# Fitting a minibinder to a dioxygenase surface

How can a small helical protein complement a surface that mixes nonpolar side chains, charged groups and exposed backbone? That is the problem posed by the strands and loops of this target, an intradiol ring-cleavage dioxygenase domain-containing protein from Hyphomicrobiales. All structures and binding outcomes here are computed predictions, not assay results.

Target sequence: MKQHLFLEAPRGERITVAGYVLDTRCRPVPRSLVEIWQADENGEYDRQGFRLRGHQFADEQGRWWFNTVVPALYPGRTRHFHFRVQRPGGDVLTTQLFFPGEPGNARDRIFDETLLMAVGPADDGQFARFDFVV

Starting binder, 73 residues: RIYEEFIEYLAKNMTLEEMKEFLEFWEAWKKGDLEFTVSKETQRKINRALSYMGGDIDFDEFFAELKEYLKKQ

Predicted structure:
């Protein structure tokens, strides 16, 4: 039985990750498919179940969001989320999003500063923003 | 029958009409049809079901299985 709700992980610092899916002319792309997955608060991925992994079709304005926890460091990597994004009828974009201010960003071969989220405080944890261009 | 549990979840949480709408949504989605819409309630149910499923979903295979299920209804 698979149960995957990002609000189910109370251990770790809470974060909402949100944004738009836009085309190359900065227009919203409604109903784009967004998938996220991540390490938990201990730096471990749930390879047996589906904790901290989910899908969402963005809304009519191309907006998407996930309520989750700040991923802990995975060995050899800076702090990150994994994402796949696909517009209707389009190809899959597979990428990662990164946190500002992480010491490991400078040492992580996969790090890309254009993939930094804007992160700040929110009422119940943190809020991270990034807009995908597809 | 890879997605049997997911289809059972849908059958418990959506009407038959909503499941047919979801299939129509996917067919339009694959073609890039940004004008096609489903009701807000169906959209909400779809996103909730995707959170339930988790994992790496092969949507073409899933919808092929959903279509076969719906033929039997």
């Amino acid at each position: 039985m698979k149960q995957h709700l990002f609000l189910e992980a109370p251990r770790g610092e809470r974060i909402t990750v949100a944004g738009y899916v836009l085309d190359t002319r900065c227009r919203p792309v409604p109903r784009s498919l967004v998938e996220i997955w991540q390490a938990d608060e201990n730096g471990e991925y749930d390879r047996q179940g589906f904790r901290l992994r989910g899908h969402q079709f963005a809304d009519e304005q191309g907006r998407w969001w996930f309520n989750t926890v700040v991923p802990a460091l995975y060995p050899g990597r800076t702090r990150h989320f994994h994402f796949r994004v696909q517009r209707p009828g389009g190809d899959v974009l597979t990428t990662q999003l990164f946190f500002p201010g992480e010491p490991g960003n400078a040492r992580d071969r996969i790090f890309d500063e254009t993939l930094l989220m804007a992160v700040g405080p929110a009422d119940d944890g943190q809020f991270a923003r990034f807009d995908f261009v597809v | 029958r890879i997605y049997e549990e997911f289809i059972e979840y849908l059958a418990k949480n959506m009407t038959l009409e909503e499941m047919k709408e979801f299939l129509e949504f996917w067919e339009a989605w694959k073609k890039g049809d940004l004008e096609f819409t489903v009701s807000k309630e169906t959209q909400r149910k779809i996103n909730r079901a995707l959170s339930y499923m988790g994992g790496d979903i092969d949507f073409d295979e899933f919808f092929a299985e959903l279509k076969e299920y719906l033929k039997k209804q």

Each trial modifies the parent sequence, the best design so far, and is compared with it. Only improvements carry forward. Residues belong to the binder unless assigned to the target.

## Helices 2 to 4 and their loops

Problem 1. Would you expect F36Y/Y52N/M53E to help the binder engage its target?

Solution. No, it is predicted to hinder engagement. Tyr36 keeps the backbone hydrogen bond to target Arg31, but Asn52 loses tyrosine's light contact with the target's N-terminus, and position 53 remains unengaged. The binder shifts, and Ile46 and Asn47 lose their contacts with target Phe57.

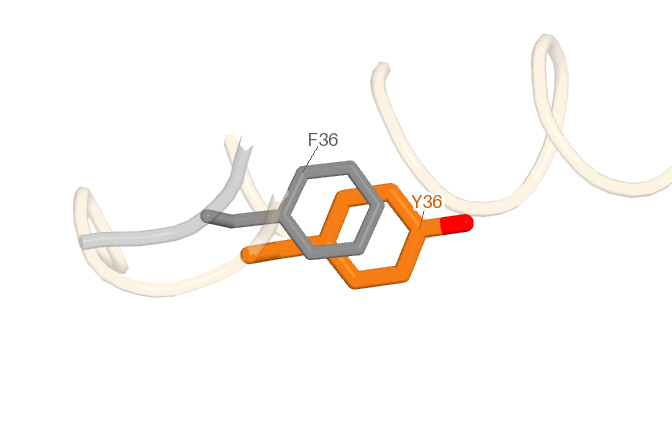
F36Y, with the old side chain gray and the new orange; target residues, blue in other close-ups, are too distant to appear. In every panel, a dashed line is a polar contact in that particular model; only those that persist from model to model count as bonds in the text.

Problem 2. Should M53T/G55R leave binding intact, or change it?

Solution. Predicted binding stays about the same, so the parent sequence stands. Arg55 keeps glycine's backbone hydrogen bond to target His55 and rests against target Phe50, which Thr53 also grazes. These added contacts bring no evident benefit.

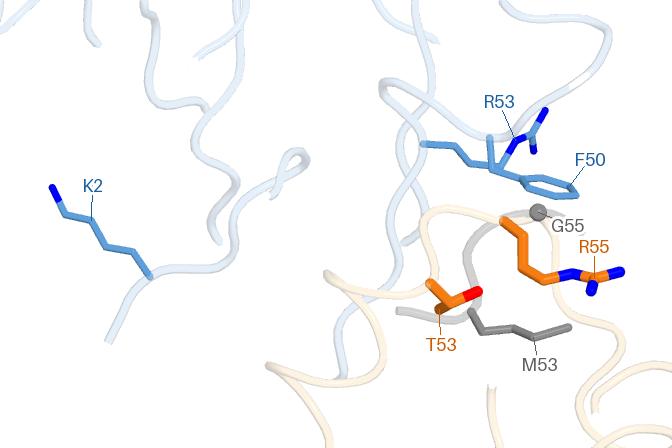
M53T/G55R beside target Lys2, Phe50 and Arg53.

Problem 3. How is Y52K/F59I likely to compare with the parent sequence?

Solution. Predicted binding is greatly impaired, and no reliable bound arrangement emerges. Tyr52 only brushes the target in the parent, whereas Phe59 lies against target Leu33 and His55. Isoleucine may fail to cover that patch, although Y52K could also contribute.

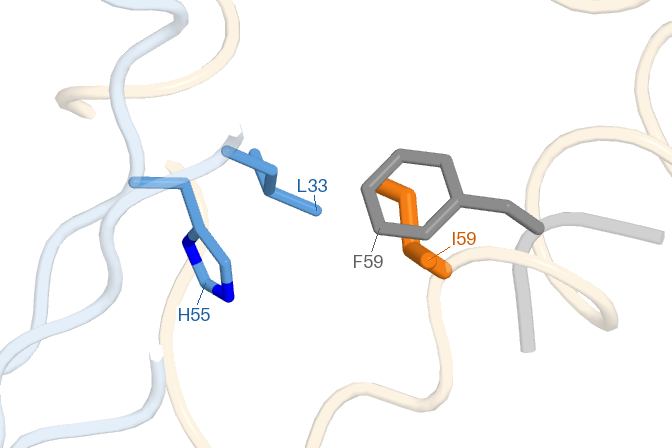
F59I beside target Leu33 and His55.

Problem 4. Does W29E/F36E weaken or strengthen the binder's grip?

Solution. It sharply weakens the predicted grip, leaving the binder's placement uncertain. The parent's Trp29 nestles among target Leu33, Phe57 and Gln86 through Pro88, while the Phe36 backbone bonds to target Arg31. Burying a carboxylate in tryptophan's largely nonpolar seat is probably costly.

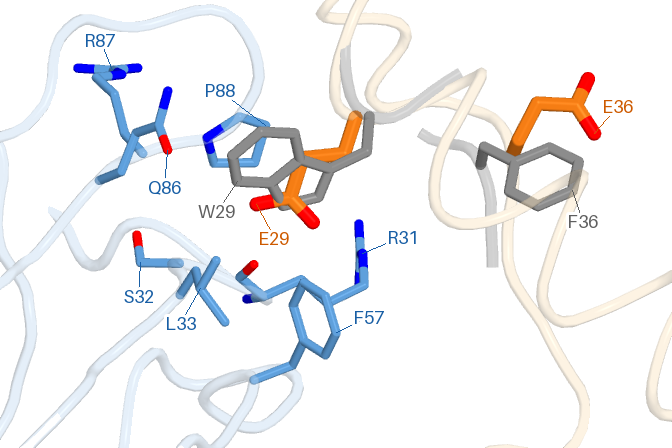
W29E/F36E overlaid on the parent's pose, near target Arg31, Leu33, Phe57 and Pro88.

Problem 5. What does F25L/W29F/L34E do to the strength of the complex?

Solution. It strengthens the modelled complex and becomes the parent sequence. Leu25 preserves packing against target Arg31 and Phe57. Phe29 gives up tryptophan's hydrogen bond to the target Arg31 backbone but retains most of its packing. Glu34 still touches target Pro88 and adds a salt bridge to target Arg87, a plausible but unisolated source of the gain.

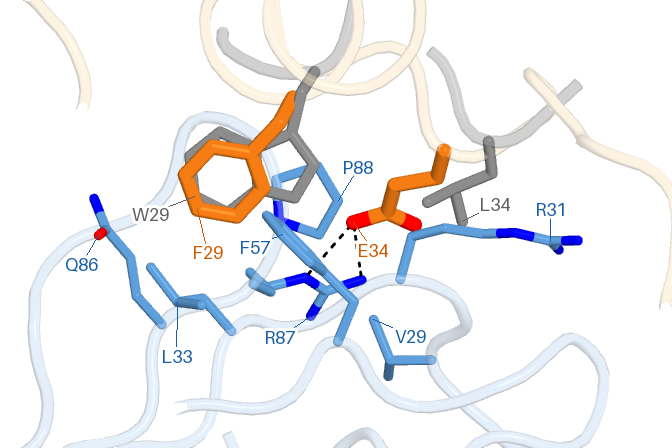
W29F/L34E beside target Arg31, Leu33, Arg87 and Pro88.

## Helix 3 and neighbouring positions

Problem 6. In which direction, if any, does F29L/S51R/Y52E move binding?

Solution. Predicted binding falls steeply. Leu29 keeps phenylalanine's partners, Arg51 skims the target as serine does, and Glu52 loses tyrosine's packing against target Lys2. These contacts do not readily explain so large a loss.

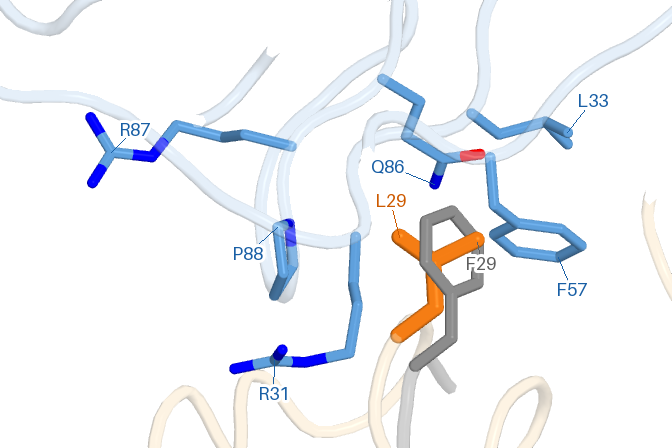
F29L beside target Leu33, Phe57 and Pro88.

Problem 7. Would you expect R44D/S51L to help engagement?

Solution. Yes, it is predicted to help, and both substitutions enter the parent sequence. Leu51 settles against target Gln3, His4 and Leu5, which serine hardly reaches, suggesting that a larger nonpolar side chain suits this spot. Asp44, unlike arginine, contacts target Met1. Elsewhere, the Gly54 backbone gains a hydrogen bond to target His55.

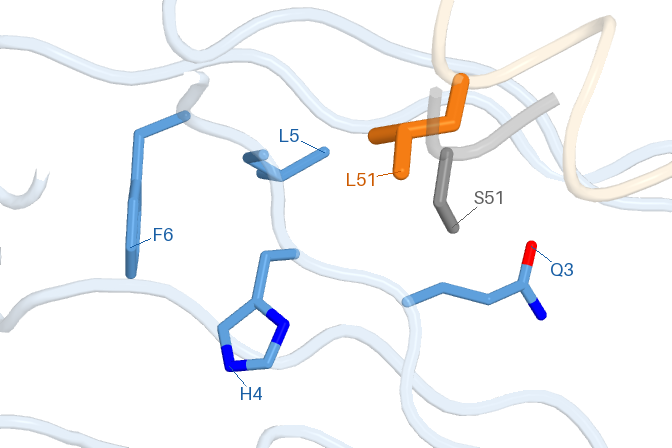
S51L beside target Gln3, His4, Leu5 and Phe6.

Problem 8. Should G32I/D33S/N47H leave binding intact, or change it?

Solution. Predicted binding changes greatly for the worse, with no dependable docking arrangement. The parent's Asn47 hydrogen-bonds to the target Phe57 backbone, a geometry histidine may not reproduce. Gly32 and Asp33 only graze the target around Pro88, but replacing them could reshape their loop.

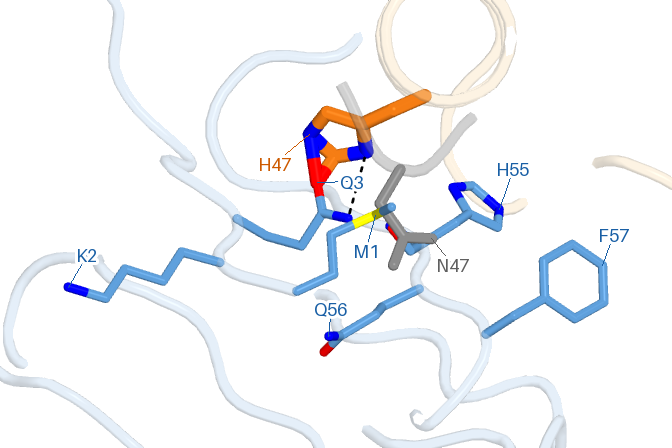
N47H beside target Gln3, Gln56 and Phe57.

Problem 9. How is T37W/D44Y/G54H likely to compare with the parent sequence?

Solution. Binding is expected to be much poorer. Trp37 loses threonine's hydrogen bond to target Arg31, and His54 loses glycine's backbone bond to target His55. Both offer only glancing contacts in exchange, while Tyr44 maintains contact with target Met1.

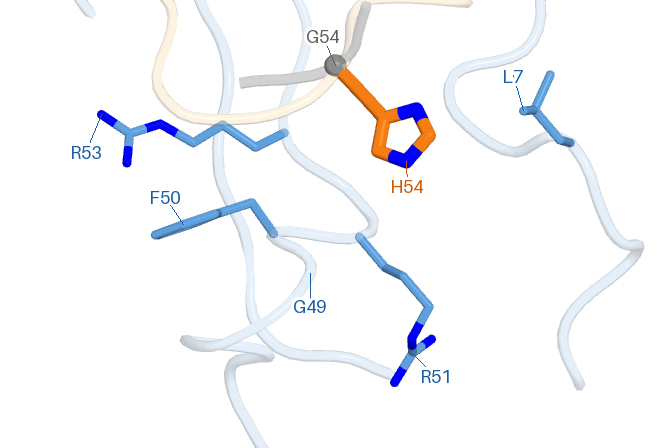
G54H beside target Gly49, Phe50 and Arg53.

Problem 10. Does F29L/D44R/L51D weaken or strengthen the grip?

Solution. It greatly weakens the computed grip. Leu29 loses contact with target Phe57 and Arg87, and Arg44 leaves target Met1. Asp51 scarcely reaches the target's Gln3 to Leu5 stretch, consistent with a short, charged side chain being a poor substitute for leucine.

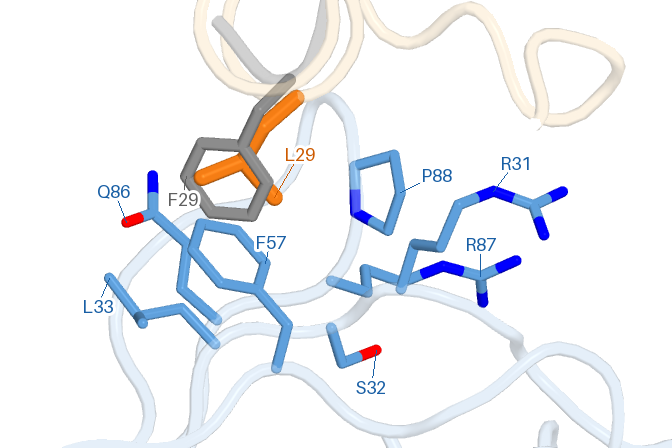
F29L beside target Leu33, Phe57 and Arg87.

## Helix 2, the loops and the target's strands

Problem 11. What does F29Y/F36L do to the strength of the complex?

Solution. It severely weakens the modelled complex. Tyr29 adds hydrogen bonds to target Gln86 but loses contact with target Arg87. Leu36 keeps the backbone bond to target Arg31, while Thr37 loses its own bond to that residue. The new bonds may not repay the cost of burying a hydroxyl, or the Phe36 ring may support the binder's loop.

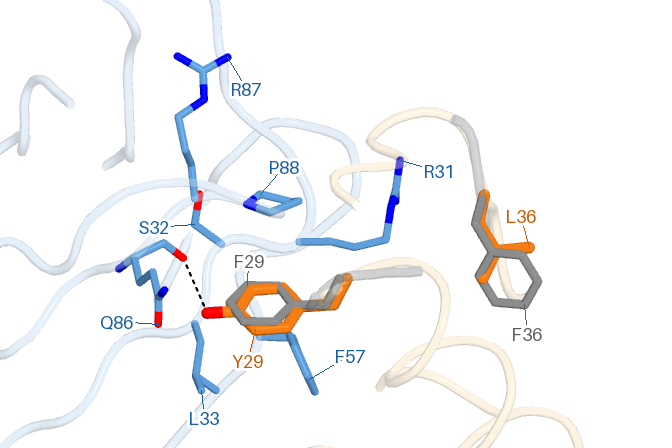
F29Y/F36L beside target Arg31, Gln86 and Arg87.

Problem 12. In which direction, if any, does G54N/I57T move binding?

Solution. Predicted binding drops sharply. Asn54 loses glycine's backbone hydrogen bond to target His55, and Thr57 loses isoleucine's faint contact with the same residue. The loop may need a backbone shape that glycine adopts more easily.

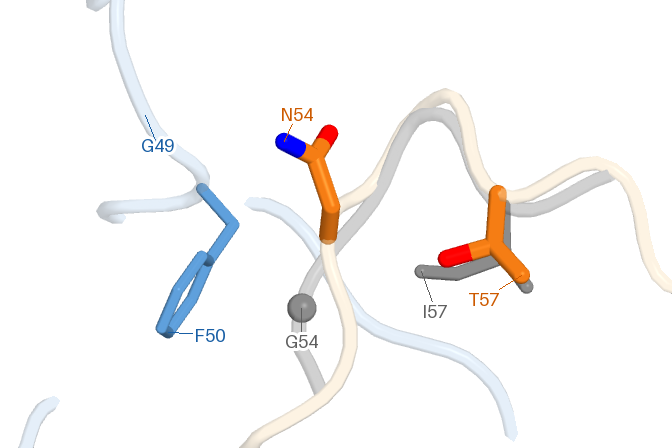
G54N/I57T near target Gly49 and Phe50, with the parent overlaid on the new pose.

Problem 13. Would you expect F29E/K31M/F36T to help engagement?

Solution. No, it is predicted to hinder engagement severely, and no convincing complex emerges. The parent's Lys31 merely brushes target Gly89, so losing the rings of Phe29, against target Leu33 and Phe57, and Phe36, beside target Arg31, seems the likelier cause. As in trial 4, a charge replaces the aromatic group at position 29.

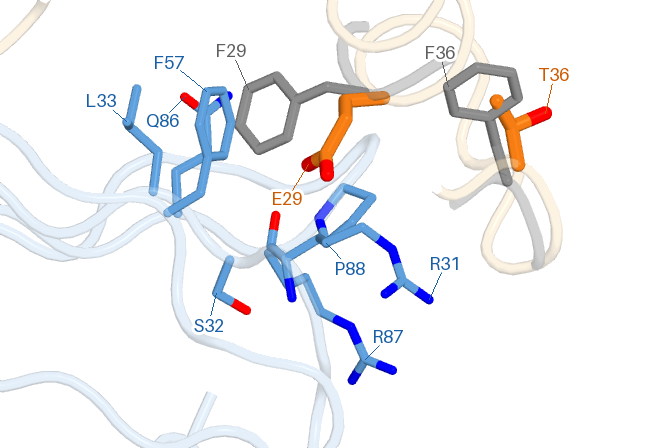
F29E/F36T overlaid on the parent's pose, near target Arg31, Leu33 and Phe57.

Problem 14. Should E35R/G55N leave binding intact, or change it?

Solution. Predicted binding becomes far worse. Asn55 loses glycine's hydrogen bond to the target Arg53 backbone. Position 35 still grazes target Arg31, but now carries a like charge that may repel it. Since an earlier parent tolerates Arg55 in trial 2, glycine is not always required there.

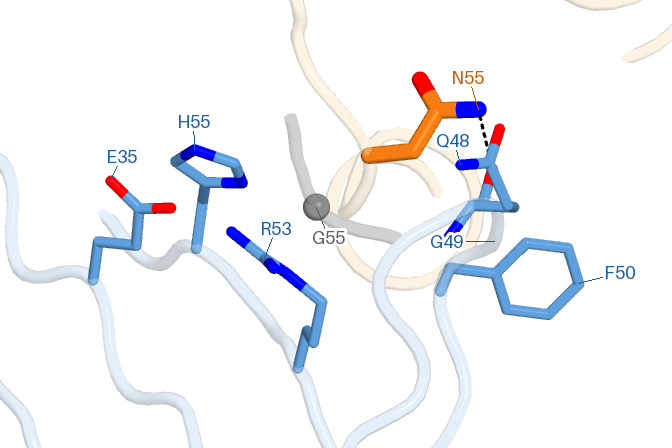
G55N beside target Gly49, Phe50 and Arg53.

Problem 15. How is F29L/G32W likely to compare with the parent sequence?

Solution. Expected binding is greatly impaired, and the binder cannot be placed reliably. Leu29 removes the ring lying against target Leu33 and Phe57, yet other Leu29 variants still dock. This suggests an added penalty from bulky Trp32, where glycine skims target Pro88 and Gly89.

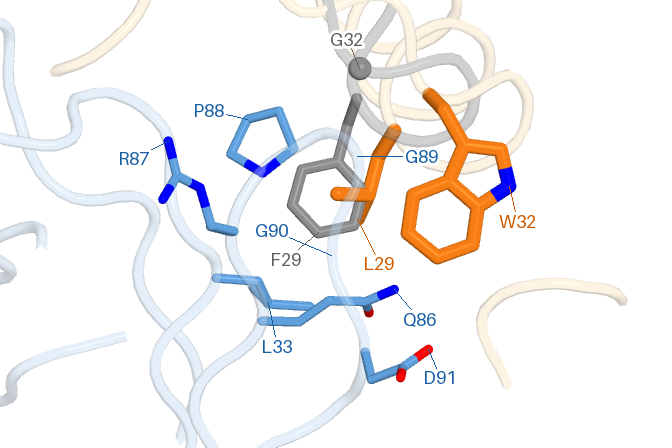
F29L/G32W beside target Leu33, Pro88 and Gly89.

Problem 16. Does F29I/G32S/G55Y weaken or strengthen the grip?

Solution. It drastically weakens the predicted grip, leaving no trustworthy arrangement to inspect. Branched Ile29 may fit phenylalanine's seat poorly, and replacing the glycines could distort the loops facing target Gly89 and Arg53. These effects cannot be separated here.

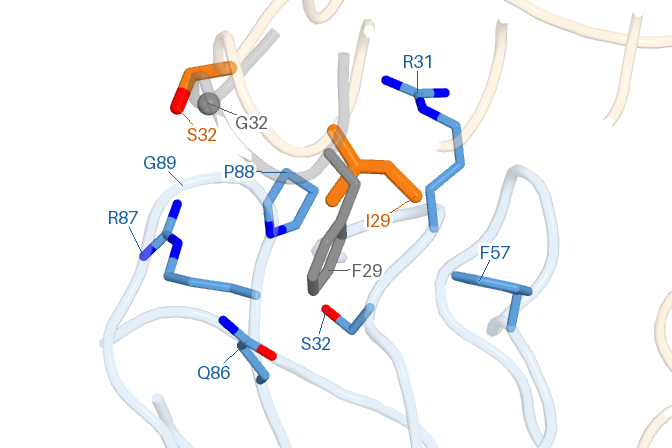
F29I/G32S beside target Phe57, Pro88 and Gly89.

Problem 17. What does V38I/Q43L do to the strength of the complex?

Solution. It strengthens the modelled complex, and both substitutions are kept. Ile38 brushes target Arg31, whereas valine has no steady contact. Leu43 trades glutamine's hydrogen bonds to the target Phe57 and Ala58 backbone for packing against target Asp59. Asp56 and Ile57 gain packing against target Arg53 and His55, respectively, but Asp44 leaves target Met1 and hydrogen bonds to target Arg31 are lost. This mixed exchange does not clearly explain the gain.

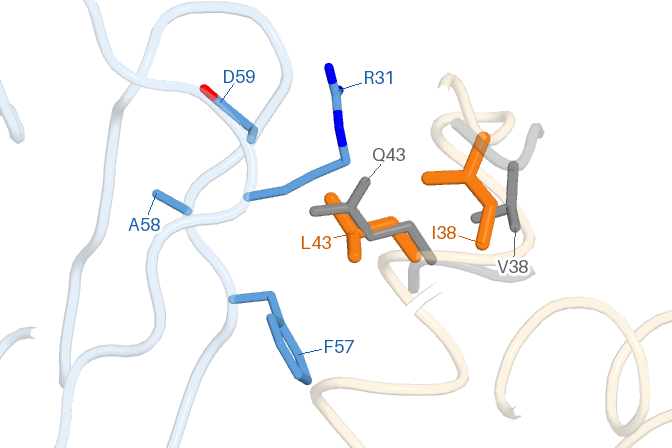
V38I/Q43L beside target Arg31, Phe57, Ala58 and Asp59.

## The whole interface

The best design carries F25L/W29F/L34E/V38I/Q43L/R44D/S51L and is predicted to bind far better than the starting binder.

Final sequence: RIYEEFIEYLAKNMTLEEMKEFLELWEAFKKGDEEFTISKETLDKINRALLYMGGDIDFDEFFAELKEYLKKQ

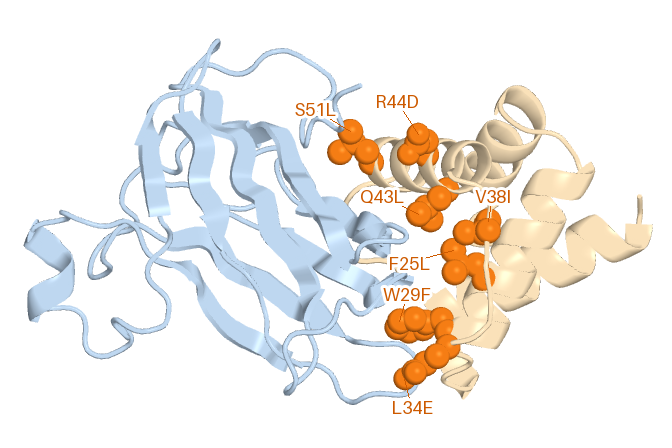
The final complex, with the target pale blue, the binder pale orange and side chains that differ from the start as orange spheres.

The predictions favor nonpolar coverage of target Leu33, His55 and Phe57, supplied by Leu25, Phe29, Ile46, Leu50, Ile57 and Phe59. Around that centre, they favor Leu51 against the target's N-terminal segment, Leu43 beside target Asp59, and acidic Glu34 opposite target Arg87. Hydrogen bonds from the Asn47 side chain and the backbones of Phe29, Phe36 and Gly55 complete the fit.

They disfavor variants that replace Phe29 with aliphatic, acidic or hydroxyl-bearing side chains, add side chains at Gly32 or Gly54, put a charge at position 51, or replace Phe36, Asn47, Tyr52 or Phe59. Because every trial combines substitutions, each preference at a single position remains an inference.